# Reading a nanobody interface, residue by residue

The starting design is a 120-residue nanobody set against a ricin B lectin domain-containing protein from Marasmiineae fungi. Its CDR2 loop lies across a largely aromatic patch, with CDR1, CDR3 and the framework touching nearby. Every structure and binding effect here, however believable, is computed rather than measured.

Target: MLDVLLPLLHIRREVPSHPYINRTPFKAAVRFSFENLLSTSFTNLFAMAPTEIVQSGQTYRIINASSGTLLDLSQDDNRSIIGWPRNDGANQRWTVTWAGDGWTFKSVSSGMYLGIADNAVNGVPLIAKQDPTIWHIWHDQMNNENYRVYIPNTVQNWDLYDYGSKRPGDPVTLWTAWNGVHQTWKFEPV

Starting nanobody: QVQLQESGGGLVQAGGSLRLSCAASGSISSFDVMGWYRQAPGKQRELVAAIFSFGGTIYANSVKGRFTISRDNAANTVYLQMNSLKPEDTAVYYCNVYRKGPGYREDDYWGQGTQVTVSS

Predicted starting complex, target first:
């Protein structure tokens, strides 16, 4: 019994998630294995499956989808995580690595990891820390090209403060997820 | 103001099932996040499951595959189907609904809780 192409059997616009990226289907299309045989199962498979942008060990600029500013480790204190206009500096580049139960984000400029300043409550700022923090990355269900980043097993995700203000130095905090575009991010490979 | 009333808790033997309901006194269609939390004696309250109006669900690792969150906007009710219950699921279960309002407003409503006890 040969498997057939999954995209040919799906009529929905659900994008298959990378095994390392969490996806919660709003109206999930059940993945189908086509049990009836075709003579070949390998034509066009490589042309149809989109490559997941977020890959372990890769480095990214991380761009707020509302403001267009970048996730930035402040050069003033090498601790604060802020939104800042693009400057191509190492402090705006993040190495993203799968750690078995989630992702870590390591600053290229400092070697420090993204974490939170305090317990995971609304408004707590993101900071750079020596010890890694585990994060969960999800495709945003409203726009699957964008991502949300959560503290695992919570409803709190990254939030560019003040509805995604473009103001340089605007803090990145945790906040309960809602449909604000400023809680969504684009991963741009470097 | 929205009032939340949980029901469906009780005593059940391990391996059994319960369905929790959270009836809201007003429309739930405008809320961004609806969820179930639990708190066992001497422990911090923890998320069990959440459903987002903008898409998707989240489950705590300890309940994935056993619990299912759902909602019925017409009935203004959020549900938690709990299958394959274990003694470690024993807790008070709280319903929560959250809505981000304009400016600094947040509507964050909690029920009074319903006890779930799972015996061996």
């Amino acid at each position: 019994m040969l498997d057939v192409l999954l995209p040919l059997l799906h009529i929905r616009r659900e994008v298959p998630s990378h095994p390392y990226i969490n996806r919660t289907p709003f109206k999930a299309a059940v993945r189908f294995s086509f049990e009836n045989l075709l003579s070949t199962s390998f034509t066009n498979l490589f042309a149809m499956a989109p490559t997941e942008i977020v890959q372990s060990g890769q480095t990214y600029r991380i761009i707020n989808a509302s403001s267009g500013t970048l996730l930035d480790l402040s050069q003033d204190d090498n601790r604060s995580i802020i939104g800042w206009p693009r400057n191509d500096g190492a402090n705006q580049r993040w190495t993203v690595t799968w750690a078995g139960d989630g992702w870590t984000f390591k600053s290229v400029s400092s070697g420090m990891y993204l974490g939170i300043a305090d317990n995971a409550v609304n408004g707590v700022p993101l900071i750079a820390k020596q010890d890694p923090t585990i994060w969960h990355i999800w495709h945003d269900q409203m726009n699957n090209e964008n991502y949300r980043v959560y503290i695992p097993n919570t409803v709190q995700n990254w939030d560019l403060y003040d509805y995604g203000s473009k103001r340089p130095g605007d803090p990145v905090t945790l906040w309960t997820a809602w449909n604000g575009v400023h809680q969504t991010w684009k991963f741009e490979p470097v | 103001q929205v009032q939340l009333q949980e029901s469906g808790g009780g005593l059940v033997q391990a391996g059994g099932s319960l369905r929790l309901s959270c009836a809201a006194s007003g429309s739930i269609s405008s809320f961004d996040v609806m969820g179930w939390y639990r708190q066992a004696p001497g422990k911090q309250r923890e998320l069990v499951a959440a459903i987002f109006s903008f898409g998707g669900t989240i489950y705590a690792n300890s309940v994935k595959g056993r619990f299912t969150i759902s909602r019925d906007n017409a009935a203004n009710t959020v549900y938690l189907q709990m299958n394959s219950l274990k003694p470690e699921d024993t807790a008070v279960y709280y319903c929560n609904v959250y809505r981000k309002g304009p400016g600094y407003r947040e509507d964050d409503y909690w029920g009074q809780g319903t006890q779930v006890t799972v015996s061996s």

Numbering is sequential along each chain, not by an antibody scheme. Mutations are always in the binder, and each trial is compared with the reference, the best design so far.

## CDR2 and the aromatic patch

Binder Phe52 rests on target Val155 and Ala177, and Phe54 on target Met142, Arg148, Ala177, Trp178 and Asn179. Is the binder weaker or stronger with p.Phe52Leu/p.Phe54Val? Stronger, by prediction, and it becomes the reference. The pose shifts: Leu52 meets target Tyr150 and Val155, while Val54 keeps most of the old contacts and forms a backbone hydrogen bond with target Gln141. Smaller hydrophobic side chains may let the loop settle closer, though neither mutation can be credited alone.

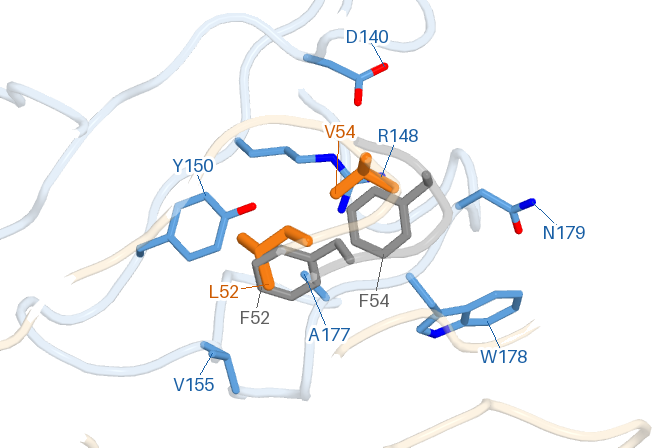
The p.Phe52Leu/p.Phe54Val site, with old side chains gray, new ones orange, and target residues including Arg148, Tyr150, Val155 and Trp178 blue. In every panel, a dashed line is a polar contact in that particular model; only those that persist from model to model count as bonds in the text.

Binder Gly55 only grazes target Gln141. Does binding go down after p.Gly55Ser? No, predicted binding goes up, and the serine is carried forward. It lies against target Trp138 and Tyr150, hydrogen-bonds to Tyr150, and bonds through its backbone to Thr24. A small hydroxyl side chain seems to fill unused space and find a polar partner there.

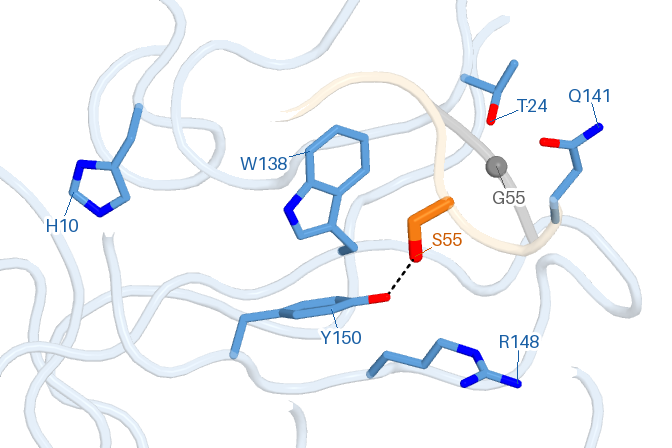
The p.Gly55Ser site with target Thr24, Trp138 and Tyr150.

Besides its backbone bond, binder Val54 now touches target Arg148, Trp178 and Asn179. How does p.Val54Asn alter recognition? Modelled recognition worsens sharply. Asparagine keeps the Gln141 bond and adds one to the target's Trp178 backbone, but stops packing against Trp178 and Asn179. The new bond probably cannot repay the lost nonpolar contact and the cost of stripping water from an amide.

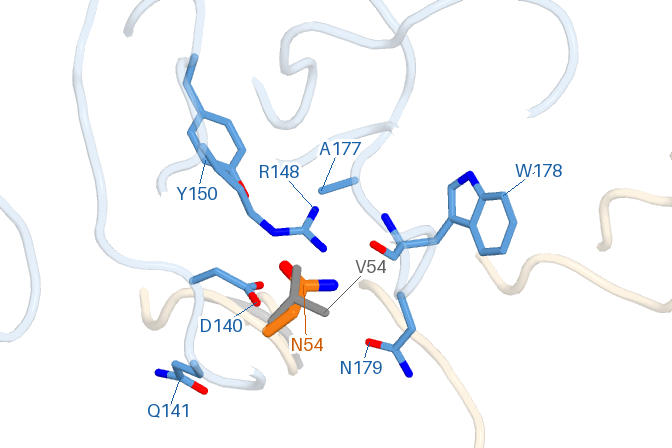
The p.Val54Asn site with target Gln141, Arg148, Trp178 and Asn179.

## CDR3 beside target Tyr163

The backbone of binder Gly103 hydrogen-bonds to target Tyr163. In what direction, if any, does p.Gly103Asn move binding? Predicted binding stays about where it is, and the reference stands. Asn103 makes no lasting contact, and binder Glu106 lets go of target Trp175, which suggests these contacts contribute little.

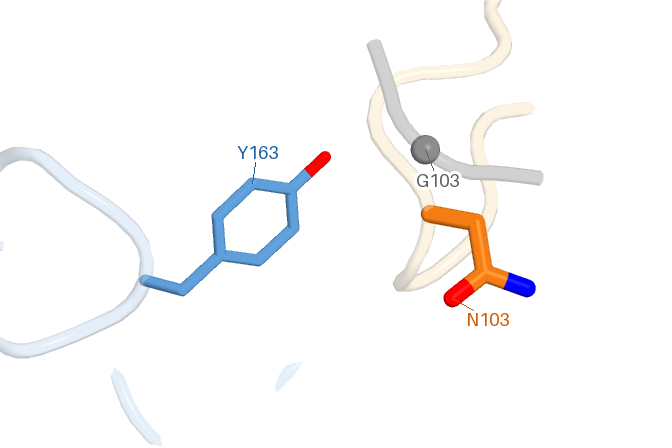
The p.Gly103Asn site with target Tyr163.

## CDR2 and its CDR1 neighbours

Binder Ser55 sits against target Trp138 and Tyr150, bonding to the latter and to Thr24. What is the verdict on p.Ser55Ala: tighter, looser or the same? Looser, in the model. Alanine still touches Trp138 and makes backbone bonds to target Thr24 and Gln141, but loses Tyr150 altogether. Since only the hydroxyl is removed, that group likely explains much of serine's advantage.

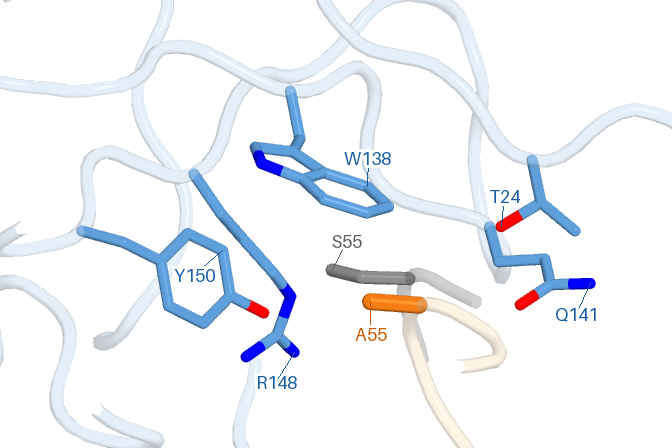
The p.Ser55Ala site with target Thr24, Trp138, Gln141 and Tyr150.

Binder Tyr59 just brushes target Asn153. Is the binder weaker or stronger with p.Tyr59Thr? Neither: the prediction is about level, so tyrosine stays. Threonine is equally marginal, as befits a position on the rim, and the loss of a backbone bond from binder Ser55 to target Thr24 has no evident cost.

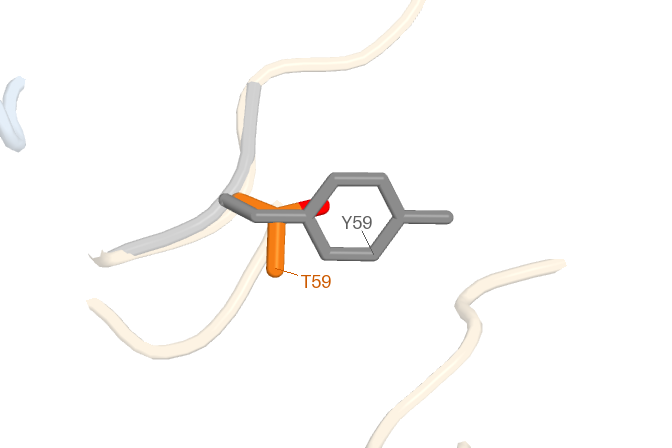
The p.Tyr59Thr site, with no target residue near enough to draw.

Binder Asp32 leans on target Trp178, and Leu52 on target Tyr150 and Val155. Does binding fall after p.Asp32Asn/p.Leu52Asn? Yes, predicted binding falls steeply. No reliable placement of the binder emerges, so there are no new contacts to read. Putting an amide into leucine's hydrophobic seat is a plausible cause, but this pair alone cannot show it.

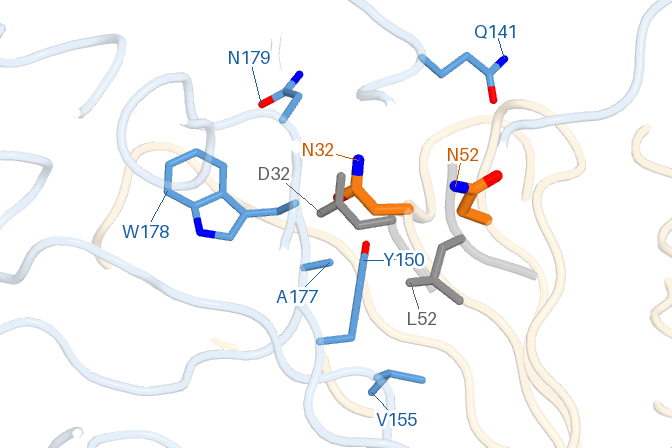
The p.Asp32Asn/p.Leu52Asn variant laid onto the reference's pose, with target Tyr150, Val155 and Trp178.

Again take binder Asp32, against target Trp178, now with Met34, which has no stable target contact. How does p.Asp32Asn/p.Met34Val alter recognition? Computed recognition improves, and both mutations enter the reference. Asn32 keeps Trp178 and hydrogen-bonds to target Asn179, while Val34 stays off the target. Binder Val54 regains target Met142, although CDR3 loses hydrogen bonds to Tyr163. The new amide bond may help, but an indirect effect of Val34 cannot be excluded. Because Asn32 is tolerated here, Asn52 looks the likelier culprit in the previous trial.

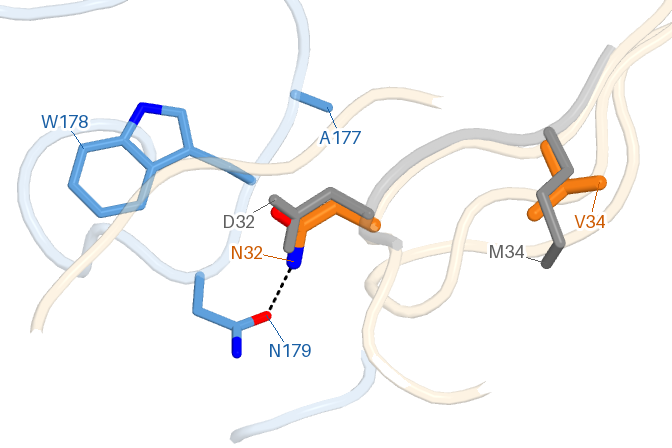
The p.Asp32Asn/p.Met34Val site with target Ala177, Trp178 and Asn179.

## Across the three loops

Binder Ser55 hydrogen-bonds to target Tyr150, while Tyr98 bonds to target Trp175 and touches Thr176. Which way, if any, does p.Ser55Leu/p.Tyr98Leu move binding? Far downward, by prediction. Leu55 still meets Trp138 and Tyr150, and Leu98 still meets Thr176, but both hydrogen bonds vanish, as does that from binder Asn32 to target Asn179. Greasy contact apparently cannot replace the hydroxyls, though each mutation's share is unknown.

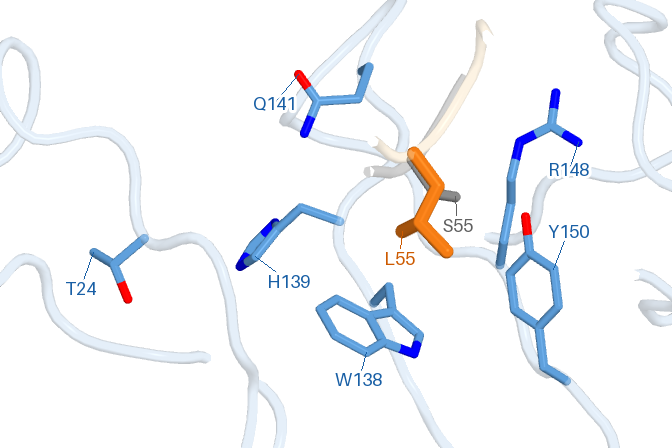
The p.Ser55Leu site with target Trp138, Gln141 and Tyr150.

Binder Val33 touches target Val155, and Gly56 skims target Thr24 and Trp138. Is binding tighter, looser or the same with p.Val33Ile/p.Gly56Lys? Much looser, in the model. Ile33 keeps Val155 and Lys56 reaches Trp138 and Tyr150, but binder Val54 loses its Gln141 bond, and framework Leu47 leaves target Asn153 and Val155. A side chain at 56 may push the binder out of register, though isoleucine could contribute.

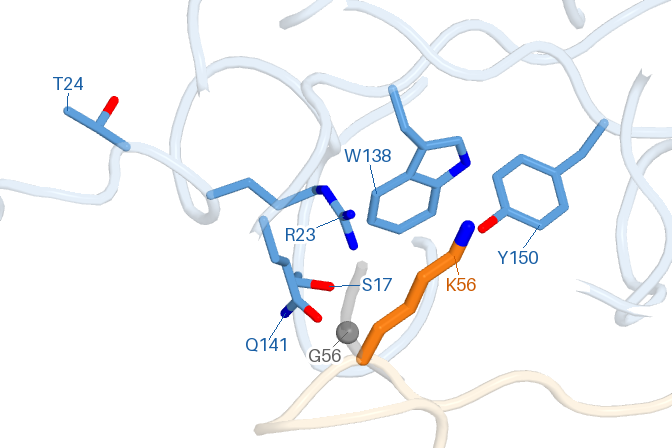
The p.Gly56Lys site with target Thr24, Trp138, Gln141 and Tyr150.

Binder Asn32 engages target Trp178 and Asn179, and Gly56 hovers by target Thr24 and Trp138. Is the binder weaker or stronger with p.Asn32Gln/p.Gly56Arg? Weaker, as computed. Gln32 hardly reaches either partner, and Arg56 takes up Trp138 as binder Ser55 and Ile58 lose it. The longer amide may fit poorly, the arginine may displace its neighbours, or both.

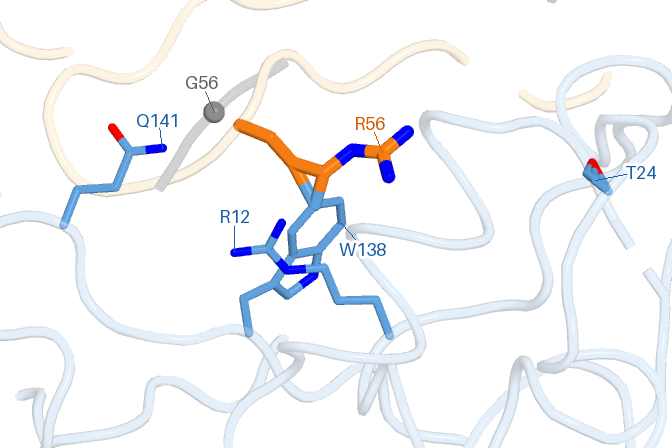
The p.Gly56Arg site with target Arg12, Thr24 and Trp138.

Binder Leu52 contacts target Tyr150 and Val155, and Lys100 lies along target Tyr163 and Trp178. Does binding drop after p.Leu52Phe/p.Lys100Asp? Yes, it is predicted to drop heavily, with no dependable pose. Phe52 was accommodated in the starting design, so suspicion falls on trading a long cationic side chain for a short acid beside aromatic rings. Still, phenylalanine may no longer fit the shifted loop.

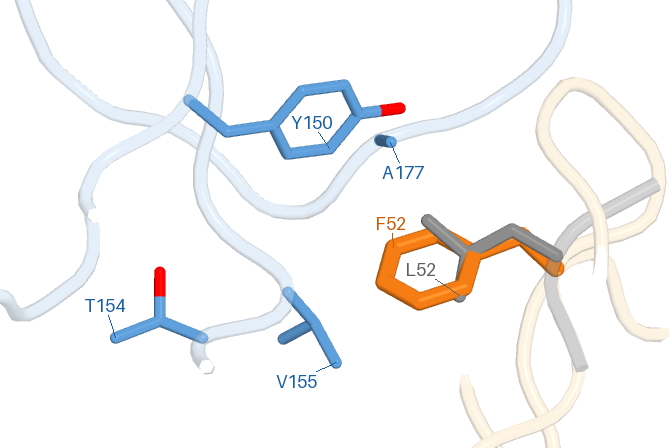
The p.Leu52Phe site with target Tyr150, Thr154, Val155 and Ala177.

## CDR2 and the edges of the site

Binder Gly56 makes only glancing contact with target Thr24 and Trp138. How does p.Gly56Thr, on its own, alter recognition? Predicted recognition worsens greatly. Threonine touches Trp138 and hydrogen-bonds to target Gln141, yet binder Val54 and Leu47 lose the same contacts as in the lysine variant. Every side chain tried here accompanies a decline, suggesting that the loop needs glycine's small size or backbone freedom.

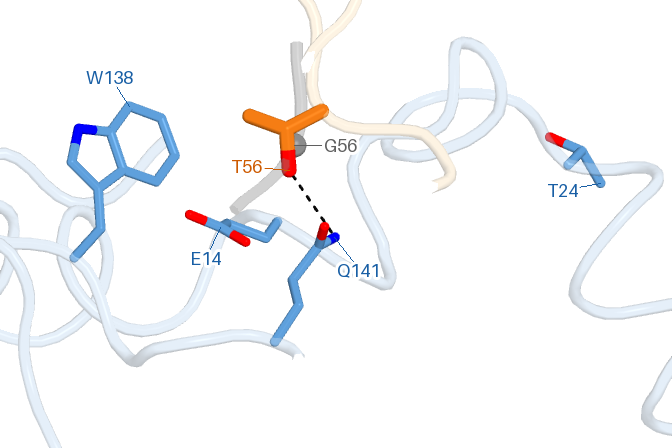
The p.Gly56Thr site with target Thr24, Trp138 and Gln141.

Binder Tyr59 and Gly101 scarcely reach target Asn153 and Trp178, respectively. In what direction, if any, does p.Tyr59Phe/p.Gly101Leu move binding? Expected binding stays roughly put, and neither mutation is kept. Both positions remain peripheral, which probably explains their tolerance, although binder Pro102 picks up Trp178.

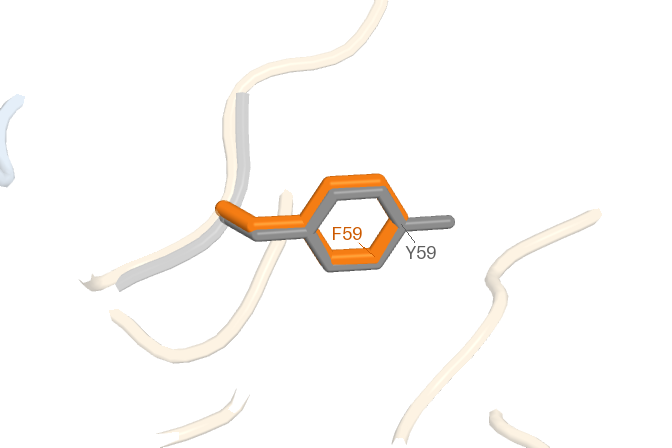
The p.Tyr59Phe site, with no target residue within drawing range.

Binder Ser55 and Ile58 both lie against target Trp138 and Tyr150, the serine hydrogen-bonding to the tyrosine. What is the verdict on p.Ser55Gly/p.Ile58Lys? Far looser, by prediction. Gly55 gives up the bond and nearly all contact, while Lys58 still touches both rings. This undoes the earlier serine gain, and a charge on the aromatic patch may add to the cost.

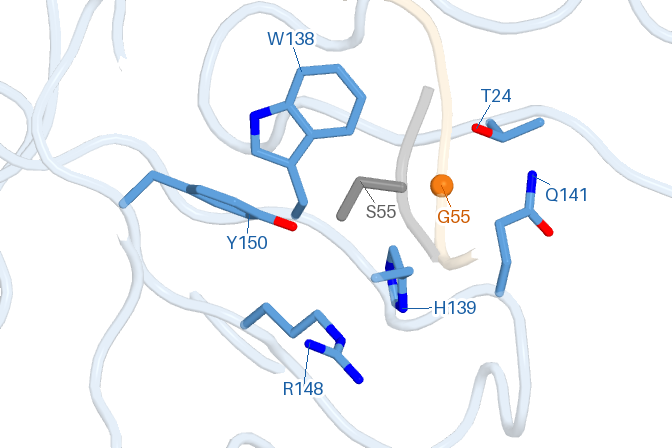
The p.Ser55Gly site with target Trp138, Gln141 and Tyr150.

## What the target asks of a binder

The best design carries p.Asp32Asn/p.Met34Val/p.Phe52Leu/p.Phe54Val/p.Gly55Ser. It is predicted to bind far better than the start, with a confidently modelled interface.

Final nanobody: QVQLQESGGGLVQAGGSLRLSCAASGSISSFNVVGWYRQAPGKQRELVAAILSVSGTIYANSVKGRFTISRDNAANTVYLQMNSLKPEDTAVYYCNVYRKGPGYREDDYWGQGTQVTVSS

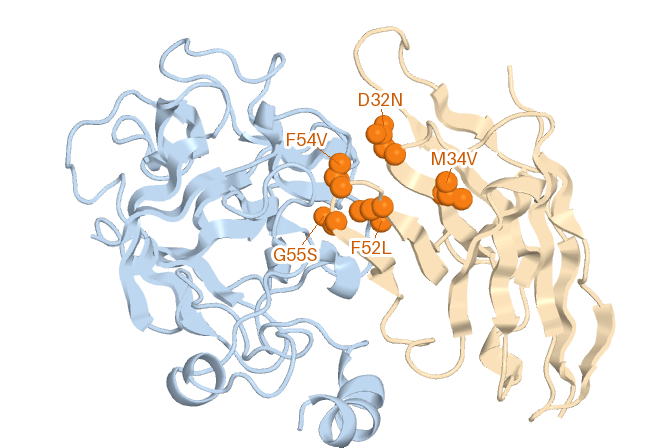
The final complex, with the target pale blue, the binder pale orange, and side chains that differ from the start as orange spheres.

The predictions favor an interface carried by CDR2. That means modest hydrophobic side chains at binder 52 and 54, with leucine on target Tyr150 and Val155, and valine by target Met142 and Arg148, its backbone bonded to Gln141. It also means serine at 55, offering its hydroxyl to target Tyr150, and glycine at 56.

Around this core, they favor binder Asn32 beside target Trp178 and Asn179, tested together with Val34. Binder Ile58 on target Trp138 and Tyr150, Tyr98 at Trp175, and Lys100 along Tyr163 and Trp178 look worth keeping, though each was changed only in a pair. Binder positions 59, 101 and 103 tolerate the substitutions tried.

The predictions argue against an amide at 54 and probably 52, losing the hydroxyl at 55, and adding a side chain at 56, even one that makes new contacts of its own.